Client: The target is Cupin 2 conserved barrel domain-containing protein: MMKVEPKQFGKLNGSLYSFEEVGDTLPMHDHSEGGVHVTFILSGSFRIHGGGWEMVSKAGAFIDWEPGQFHEFIALEPNSRCLNVLKNVLPIVEPFPPGA

The starting nanobody, numbered sequentially, is: EVQLVESGGGLVQPGGSLRLSCAASGRGFGTLNLAWFRQAPGQEREFVAGIDHTGLDFLYADSVRGRFTNSRDNSKNTLYLQMNSLRAEDTAVYYCAASLSKPLLDIFRNPGDAYWGQGTLVTVSS

Computed backbone of the complex, before any changes:
């Protein structure tokens, strides 16, 4: 079972994802969520699929996502956790600045 | 700066295996994000595999996943590519690339200002 817990770090919002079992999945994510975000691998390890690629990321790693980089997370170890943090500090109704 | 020298290319039958090496010299190896690219005749250079400077992120093109494994040995300043279950479409010149600052997914999309080796030829032929 995959669980999601909202987190807040000052002005930045995030989500903690906890994957209890091997094979627990955060399904393919699209860029329509509008976020420029970073994923921190907190524990365990993940297989991550995207457009034309596959990544294996271990605890201690981070991935700095560009808009439109679809990705899906699959836990490779029990009790794998990752933290997703939105980098965008602008109001959601405004266009993202270049390079955000 | 960084100098990269590939070796280990050669002629191999389909289904065979080959191990490529990329020896690095110059700027500190442990800070480099490293990748393999390949270029077949008449084709654009394409990403094959990468490993970040921490050794915690491993990236593979879909065309090679499950068949190729990249690794790094910081004590020998060397990047490796183990190629198994080789196919005719794997025939290419294989290049090592290094970046000091560019994340693996950025190298995948556009290697940009990466340092490059001269390449080693792999031919897969029945």
């Amino acid at each position: 079972m995959m669980k999601v817990e909202p987190k807040q770090f000052g002005k930045l919002n995030g989500s903690l994802y906890s994957f209890e079992e091997v094979g627990d999945t955060l399904p393919m994510h699209d860029h329509s969520e509008g976020g420029v975000h970073v994923t921190f691998i907190l524990s365990g390890s993940f297989r991550i699929h995207g457009g034309g690629w596959e990544m294996v990321s271990k605890a201690g790693a981070f991935i700095d996502w560009e808009p439109g980089q679809f990705h899906e997370f699959i836990a490779l170890e029990p009790n794998s956790r990752c933290l997703n943090v939105l980098k965008n500090v602008l109001p959601i109704v405004e266009p993202f600045p270049p390079g955000a | 700066e960084v100098q990269l020298v590939e070796s280990g290319g050669g002629l191999v039958q389909p289904g065979g295996s080959l191990r490529l090496s990329c020896a690095a010299s110059g700027r500190g190896f442990g800070t480099l994000n490293l990748a393999w690219f390949r270029q077949a005749p008449g084709q654009e250079r394409e990403f094959v595999a990468g490993i970040d400077h921490t050794g915690l992120d491993f990236l593979y093109a879909d065309s090679v996943r499950g068949r190729f494994t990249n690794s790094r040995d910081n004590s020998k300043n060397t990047l490796y590519l183990q190629m198994n279950s080789l196919r005719a479409e794997d025939t290419a010149v294989y290049y090592c690339a290094a970046s000091l600052s560019k994340p693996l997914l950025d190298i995948f999309r556009n290697p940009g200002d990466a340092y490059w080796g001269q390449g080693t030829l792999v031919t897969v032929s029945s």

Consultant: Every complex here is a model, and every binding outcome a prediction rather than a measurement.

Client: In the binder's CDR3, Leu105 rests against target Trp53, Met55 and Trp65, and Phe108 against Trp53. Would it bind better or worse after changing leucine 105 to tyrosine and phenylalanine 108 to methionine?

Consultant: Worse, the prediction says. The mutant has no reliable placement on the target. Both substitutions may disturb the hydrophobic cover over target Trp53, but I cannot separate their effects.

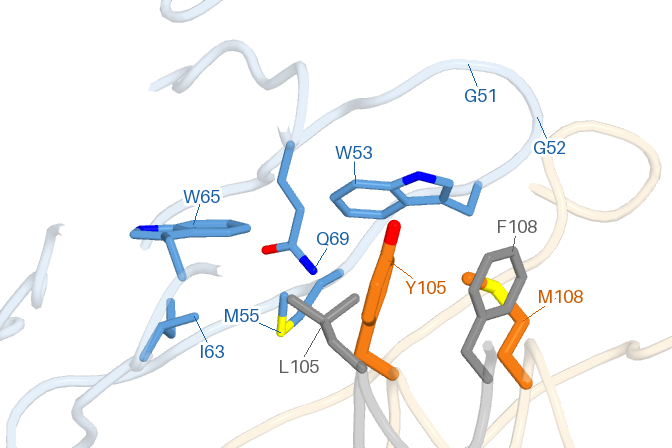
Leucine 105 to tyrosine and phenylalanine 108 to methionine near target Trp53, Met55 and Trp65, with old side chains gray, new ones orange and target residues blue. These views use one predicted model apiece and draw its polar contacts as dashes; some don't hold up in repeat predictions, and the text doesn't count them.

Client: In CDR2, Phe58 pairs its backbone with target Val56 and touches Lys58, while Leu59 meets target Trp53 and Met55. Would you expect phenylalanine 58 to aspartate with leucine 59 to asparagine to destabilise the complex?

Consultant: Yes, it is likely destabilised, and the model settles on no clear binding position. Small polar side chains probably cannot replace the nonpolar surface these two supply.

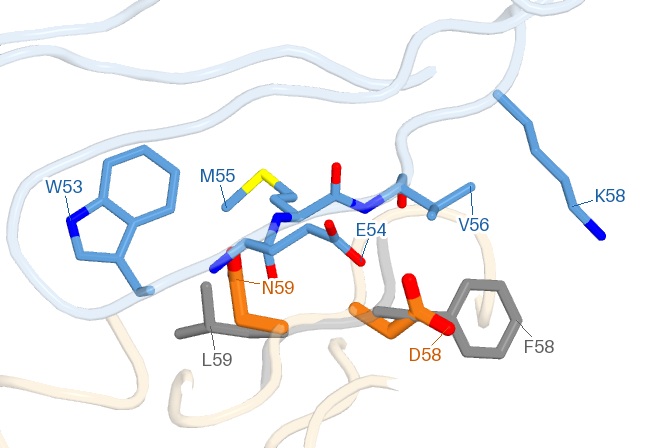
Phenylalanine 58 to aspartate and leucine 59 to asparagine, laid onto the parent's pose by target Trp53, Met55, Val56 and Lys58.

Client: CDR3 Arg109 only grazes target Glu66 and Gln69. Does arginine 109 to tyrosine make a better or a worse binder?

Consultant: A far better one, by prediction. Tyr109 hydrogen-bonds to target Trp53 and lies against Gln69, and binder Asp106 no longer sits near the like charge of target Glu66. A ring with a hydroxyl seems to fit here better than a flexible, charged chain. This mutant becomes the parent sequence.

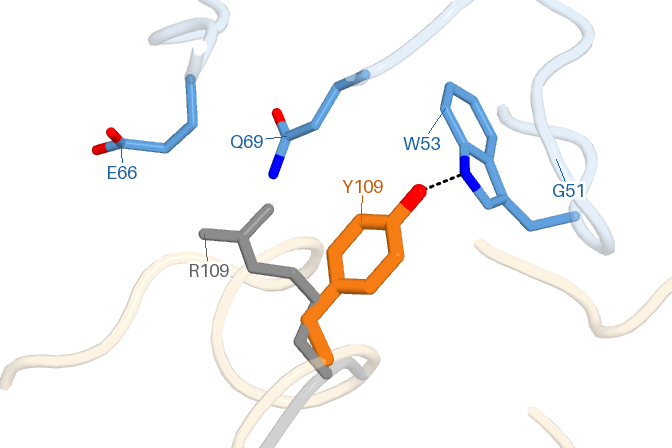
Arginine 109 to tyrosine beside target Trp53, Glu66 and Gln69.

Client: CDR2 Asp57 hydrogen-bonds to target Ser57, and Phe58 lies along target Val56 and Lys58. What affinity change is expected for aspartate 57 to tryptophan with phenylalanine 58 to tryptophan?

Consultant: A large predicted decrease, with no trustworthy bound arrangement. Two adjacent bulky rings may crowd the stretch where binder and target backbones pair.

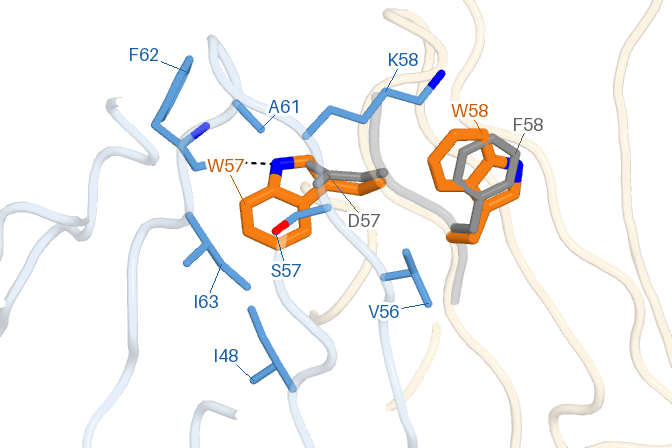
Aspartate 57 to tryptophan and phenylalanine 58 to tryptophan near target Val56, Ser57 and Lys58.

Client: Take Asp57 again, and Leu105 on target Trp53, Met55 and Trp65. What would aspartate 57 to asparagine with leucine 105 to phenylalanine do to binding strength, if anything?

Consultant: Strengthen it, the model suggests. Asn57 keeps the bond to target Ser57, touches Met55 and adds a hydrogen bond to the Phe62 backbone, plausibly because an amide can donate where aspartate cannot. Phe105 retains leucine's partners and reaches target Gln69, although Tyr109 loses its hold on Trp53 and Gln69. The pair shares the credit and enters the parent sequence.

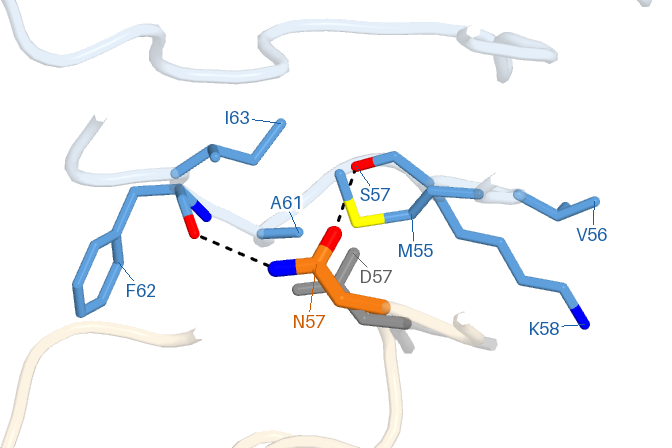
Aspartate 57 to asparagine among target Met55, Ser57 and Phe62.

Client: Given those contacts, is asparagine 57 to methionine with phenylalanine 105 to leucine favourable or unfavourable?

Consultant: Neither; the prediction looks neutral. Met57 gives up both hydrogen bonds but lies against target Met55 and Ala61. Leu105 loses target Gln69, while Tyr109 regains Trp53 and Gln69. These gains may offset the losses. The parent sequence stays.

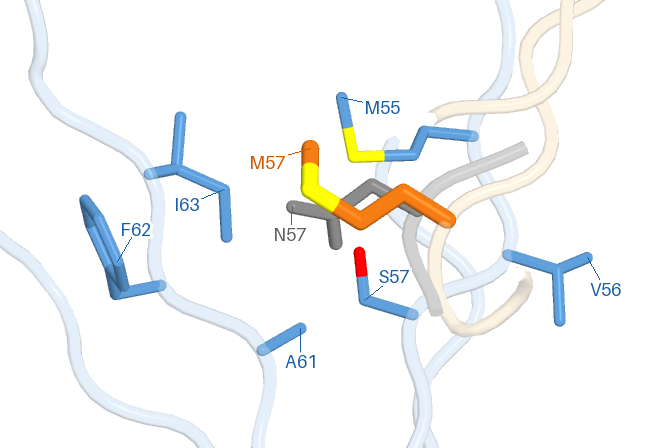
Asparagine 57 to methionine beside target Met55, Ser57 and Ala61.

Client: Asn57 bonds to target Ser57 and the Phe62 backbone. Would binding be better or worse after asparagine 57 to threonine alone?

Consultant: Far worse, as modelled. Thr57 still touches target Met55 and bonds to Ser57, but misses Phe62. Methionine lacked that bond too, so I suspect threonine's shape also matters: it is short and branches right next to the backbone.

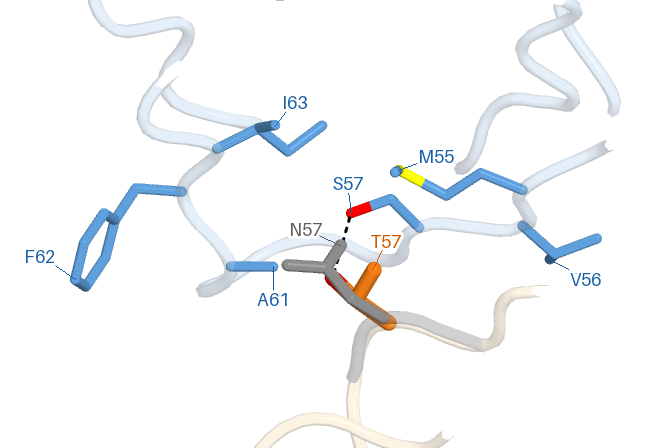
Asparagine 57 to threonine near target Met55, Ser57 and Phe62.

Client: Leu59 covers target Trp53 and Met55, whereas CDR3 Leu104 has no lasting partner. Would leucine 59 to serine with leucine 104 to methionine destabilise the complex?

Consultant: Yes, that is the prediction. Ser59 keeps only target Met55, and Met104 also finds no regular partner. Uncovering Trp53 is the likelier cause, though it is not isolated.

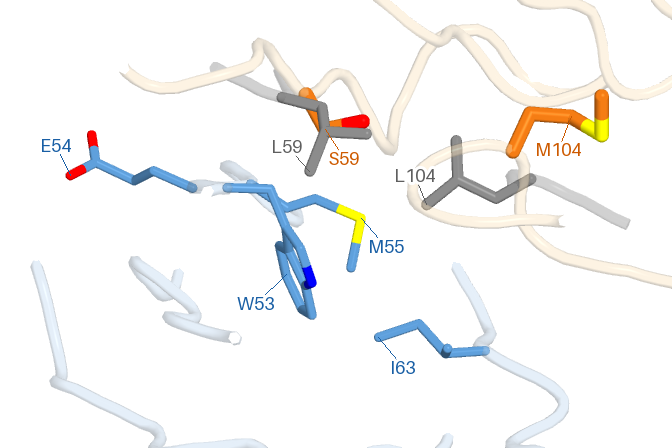
Leucine 59 to serine and leucine 104 to methionine, with target Trp53 and Met55.

Client: Phe58 leans on target Val56 and Lys58, next to that same Leu59. Does phenylalanine 58 to alanine with leucine 59 to tyrosine give a better or a worse binder?

Consultant: A much worse predicted binder. Ala58 preserves the backbone bond to target Val56 but loses the ring's contacts, and Tyr59 touches Met55 without Trp53. Backbone pairing apparently needs well-fitted side chains around it.

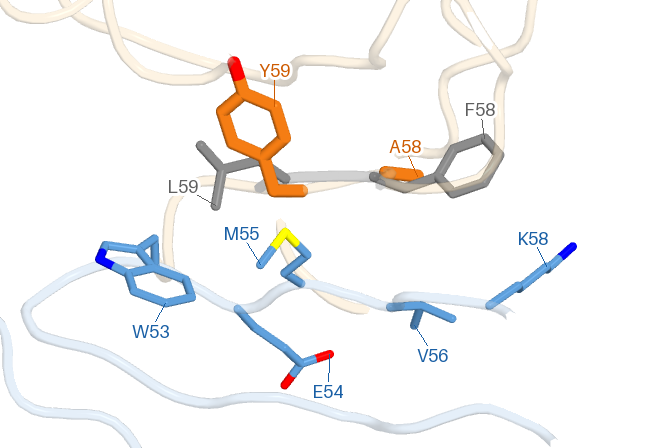
Phenylalanine 58 to alanine and leucine 59 to tyrosine along target Trp53, Met55, Val56 and Lys58.

Client: Leu59 and Phe105 share target Trp53 and Met55, and Phe105 also reaches Trp65 and Gln69. What is the expected affinity change for leucine 59 to valine with phenylalanine 105 to tyrosine?

Consultant: A computed decrease. Val59 keeps both partners, but Tyr105 touches only target Trp65 and Glu66. Its hydroxyl may sit poorly in this hydrophobic patch, though the shorter valine could contribute.

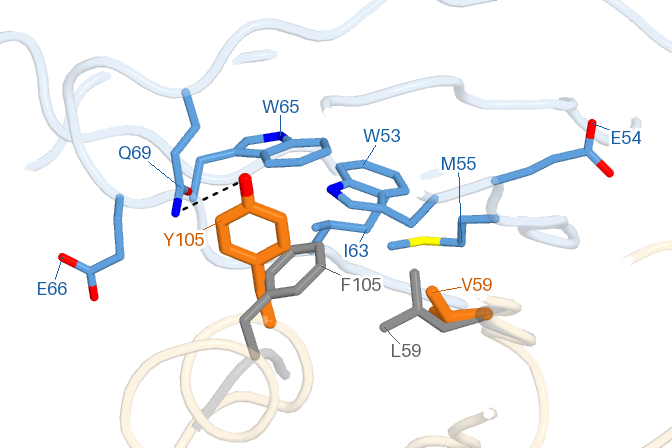
Leucine 59 to valine and phenylalanine 105 to tyrosine around target Trp53, Met55, Trp65 and Glu66.

Client: Asn57 bonds to target Ser57 and Phe62, and Leu59 shields Trp53 and Met55. What would you expect from asparagine 57 to phenylalanine with leucine 59 to asparagine?

Consultant: Much weaker predicted binding, and no dependable docking position. The ring cannot make asparagine's side-chain hydrogen bonds, while position 59 turns polar against a nonpolar surface. Either could be responsible.

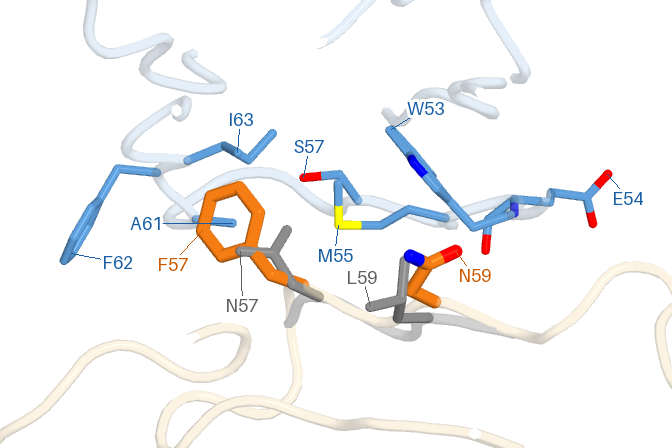
Asparagine 57 to phenylalanine and leucine 59 to asparagine, laid onto the parent's pose near target Trp53, Met55, Ser57 and Phe62.

Client: Phe58 contacts target Val56 and Lys58. Is phenylalanine 58 to tryptophan, by itself, favourable or unfavourable?

Consultant: Unfavourable in the model. Trp58 keeps those contacts and the backbone bond, but its neighbour Leu59 loses target Trp53. The larger ring may nudge the binder's strand out of its best fit.

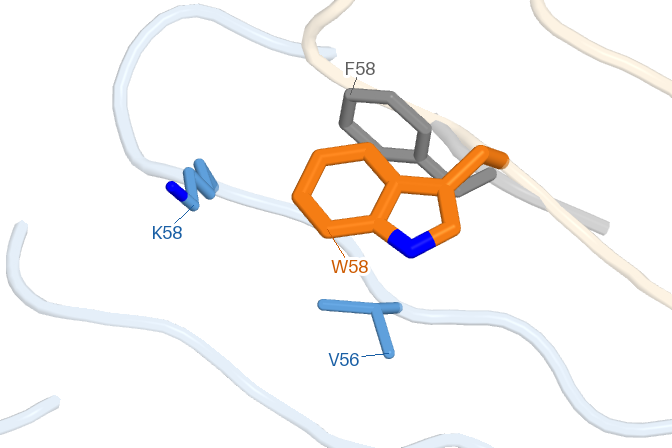
Phenylalanine 58 to tryptophan against target Val56 and Lys58.

Client: CDR2 Leu56 pairs its backbone with target Lys58 and touches Lys58, Gly60 and Ala61. Would binding be better or worse after leucine 56 to lysine?

Consultant: Neither; it is predicted to be similar. Lys56 retains all of that and adds a hydrogen bond to the target Ala59 backbone. Its hydrocarbon stem probably stands in for leucine, with no clear gain from the extra bond. The parent sequence keeps leucine.

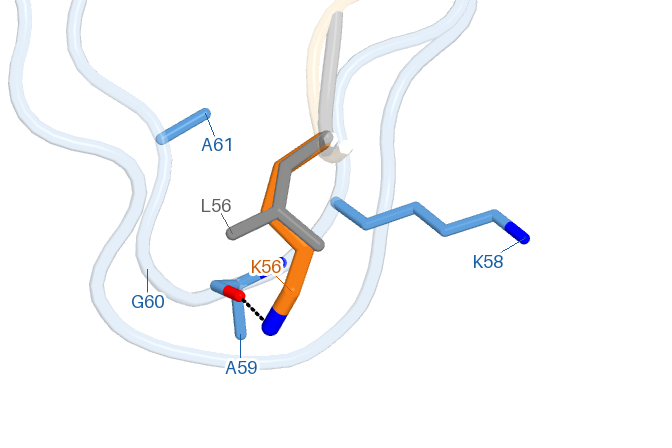
Leucine 56 to lysine by target Lys58, Ala59, Gly60 and Ala61.

Client: In CDR3, Pro103 just brushes target Asp64 and Glu66, and Ile107 makes no consistent contact. Would proline 103 to asparagine with isoleucine 107 to leucine destabilise the complex?

Consultant: No, it is predicted to be stabilised. Asn103 hydrogen-bonds to the target Asp64 backbone, while Leu107 remains unengaged. The new bond is a plausible reason, but either substitution might also help the loop's shape. Both join the parent sequence.

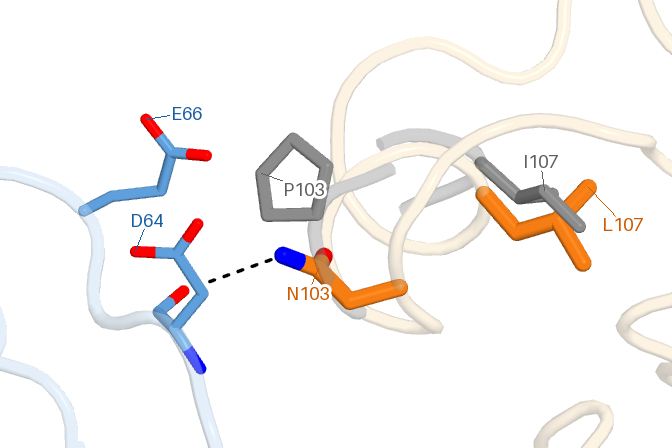
Proline 103 to asparagine and isoleucine 107 to leucine, with target Asp64 and Glu66.

Client: Phe58 still meets target Val56 and Lys58, and Phe105 meets Trp53, Met55, Trp65 and Gln69. Does phenylalanine 58 to tryptophan with phenylalanine 105 to tyrosine make a better or a worse binder?

Consultant: A far worse one, according to the prediction. Trp58 keeps its partners. Tyr105 loses target Met55 but gains Ile63 and Glu66, bonding to the latter's backbone. Binder Phe108 reaches target Gly52, and Tyr109 bonds to Gly51 and Trp53. These added contacts do not explain the drop, although Trp58 was already unfavourable alone.

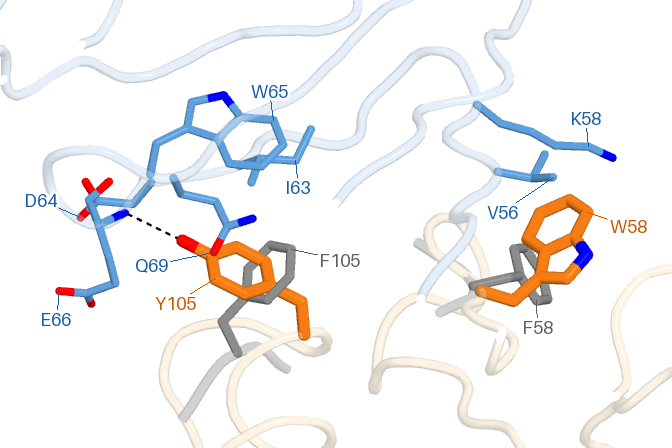
Phenylalanine 58 to tryptophan and phenylalanine 105 to tyrosine near target Val56, Lys58, Trp65 and Glu66.

Client: Leu56 lies on target Lys58, Gly60 and Ala61, and Asn57 bonds to Ser57 and Phe62. What affinity change is expected for leucine 56 to tryptophan with asparagine 57 to valine?

Consultant: A steep modelled decrease. Trp56 preserves leucine's contacts, while Val57 touches target Met55 and Ala61 without either hydrogen bond. Methionine was tolerated with the same contacts, so valine's threonine-like branching is suspect, though tryptophan's bulk may count too.

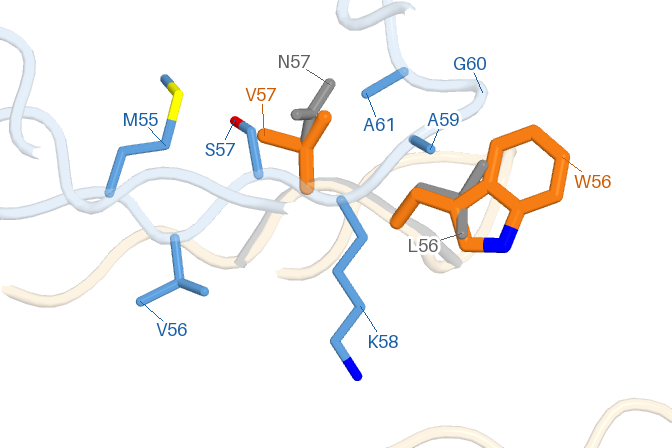
Leucine 56 to tryptophan and asparagine 57 to valine along target Met55, Ser57, Lys58 and Ala61.

Client: CDR3 Lys102 skims target Asp64, and Asn103 bonds to that residue's backbone. What would lysine 102 to arginine with asparagine 103 to tyrosine do to binding?

Consultant: Probably nothing, going by the model. Arg102 has no persistent contact, Tyr103 rests on target Asp64 instead of bonding to it, and binder Asp106, which lies near target Glu66 in the current parent, is clear of it. The trade seems even, so the parent sequence stands.

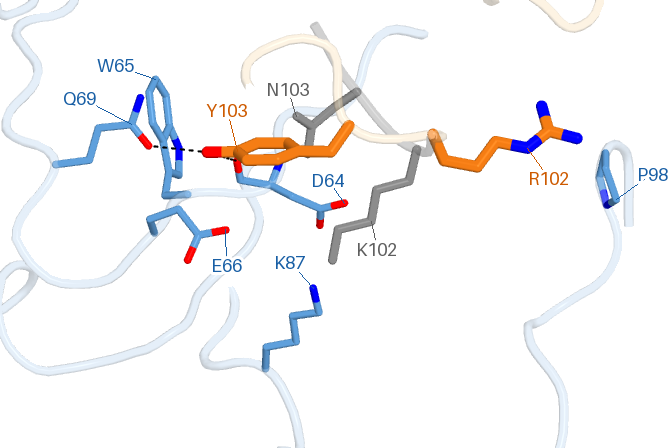
Lysine 102 to arginine and asparagine 103 to tyrosine near target Asp64 and Glu66.

Client: Leu56 sits against target Lys58, Gly60 and Ala61, and Asn57 against Met55, Ser57 and Phe62. Is leucine 56 to glutamate with asparagine 57 to lysine favourable or unfavourable?

Consultant: Strongly unfavourable by prediction, with no convincing complex. Position 56 accepted lysine's charge, so the trouble may be a negative charge there, or a charged lysine confined at 57.

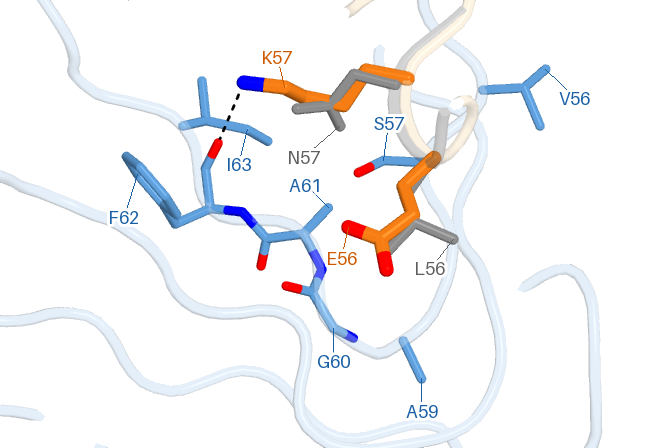
Leucine 56 to glutamate and asparagine 57 to lysine near target Ser57, Gly60, Ala61 and Phe62.

Client: Lys102 hardly reaches target Asp64, while Phe105 contacts Trp53, Met55, Trp65 and Gln69. Would binding be better or worse after lysine 102 to leucine with phenylalanine 105 to serine?

Consultant: Worse, the model indicates. Leu102 only glances off target Phe62 and Asp64, and Ser105 off Asp64 and Gln69. Binder Asn103 settles against Asp64 and Tyr109 against Gln69, but that probably cannot repay vacating the hydrophobic patch.

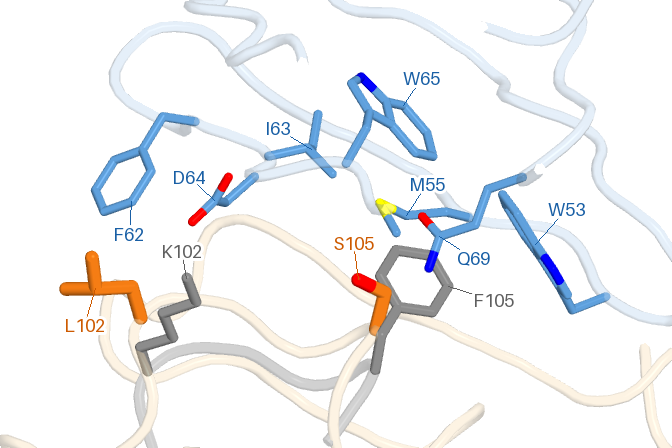
Lysine 102 to leucine and phenylalanine 105 to serine, with target Trp53, Met55, Asp64 and Trp65.

Client: Which design comes out best overall?

Consultant: The parent sequence carrying Asn57, Asn103, Phe105, Leu107 and Tyr109. It has a confidently modelled interface and is predicted to bind far better than the start: EVQLVESGGGLVQPGGSLRLSCAASGRGFGTLNLAWFRQAPGQEREFVAGIDHTGLNFLYADSVRGRFTNSRDNSKNTLYLQMNSLRAEDTAVYYCAASLSKNLFDLFYNPGDAYWGQGTLVTVSS

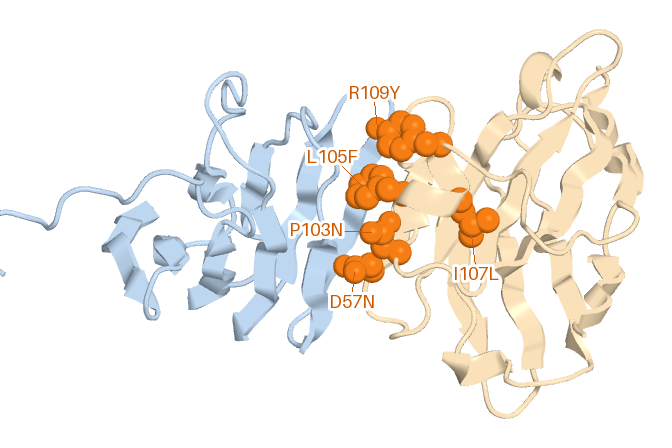
The whole final complex, target pale blue and binder pale orange, with side chains that differ from the start as orange spheres.

Client: What does this target want from a binder?

Consultant: The predictions favour a binder strand paired with the target's: binder Leu56, Phe58, Tyr60 and Asp62 make backbone bonds to target Lys58, Val56, Glu54 and Gly52, respectively. Binder Arg65 adds a salt bridge to target Glu54, though positions 60, 62 and 65 were never varied.

Along that strand, they favour leucine or lysine at 56, asparagine or possibly methionine at 57, phenylalanine at 58 and leucine at 59. Target Trp53, Met55 and Trp65 appear to want nonpolar cover, supplied by binder Leu59, Phe108 and phenylalanine or leucine at 105. Tyrosine at 109 gives the clearest single gain and bonds to target Gln69 in the final model. Asparagine or tyrosine at 103 can engage target Asp64.

The predictions argue against threonine at 57 and tryptophan at 58. From paired substitutions, and so less certainly, they also discourage valine, lysine or aromatic rings at 57, small residues at 58, polar ones at 59, and serine or tyrosine at 105. Extra contacts alone are no guide: the favoured designs keep both the paired strand and the hydrophobic patch well fitted.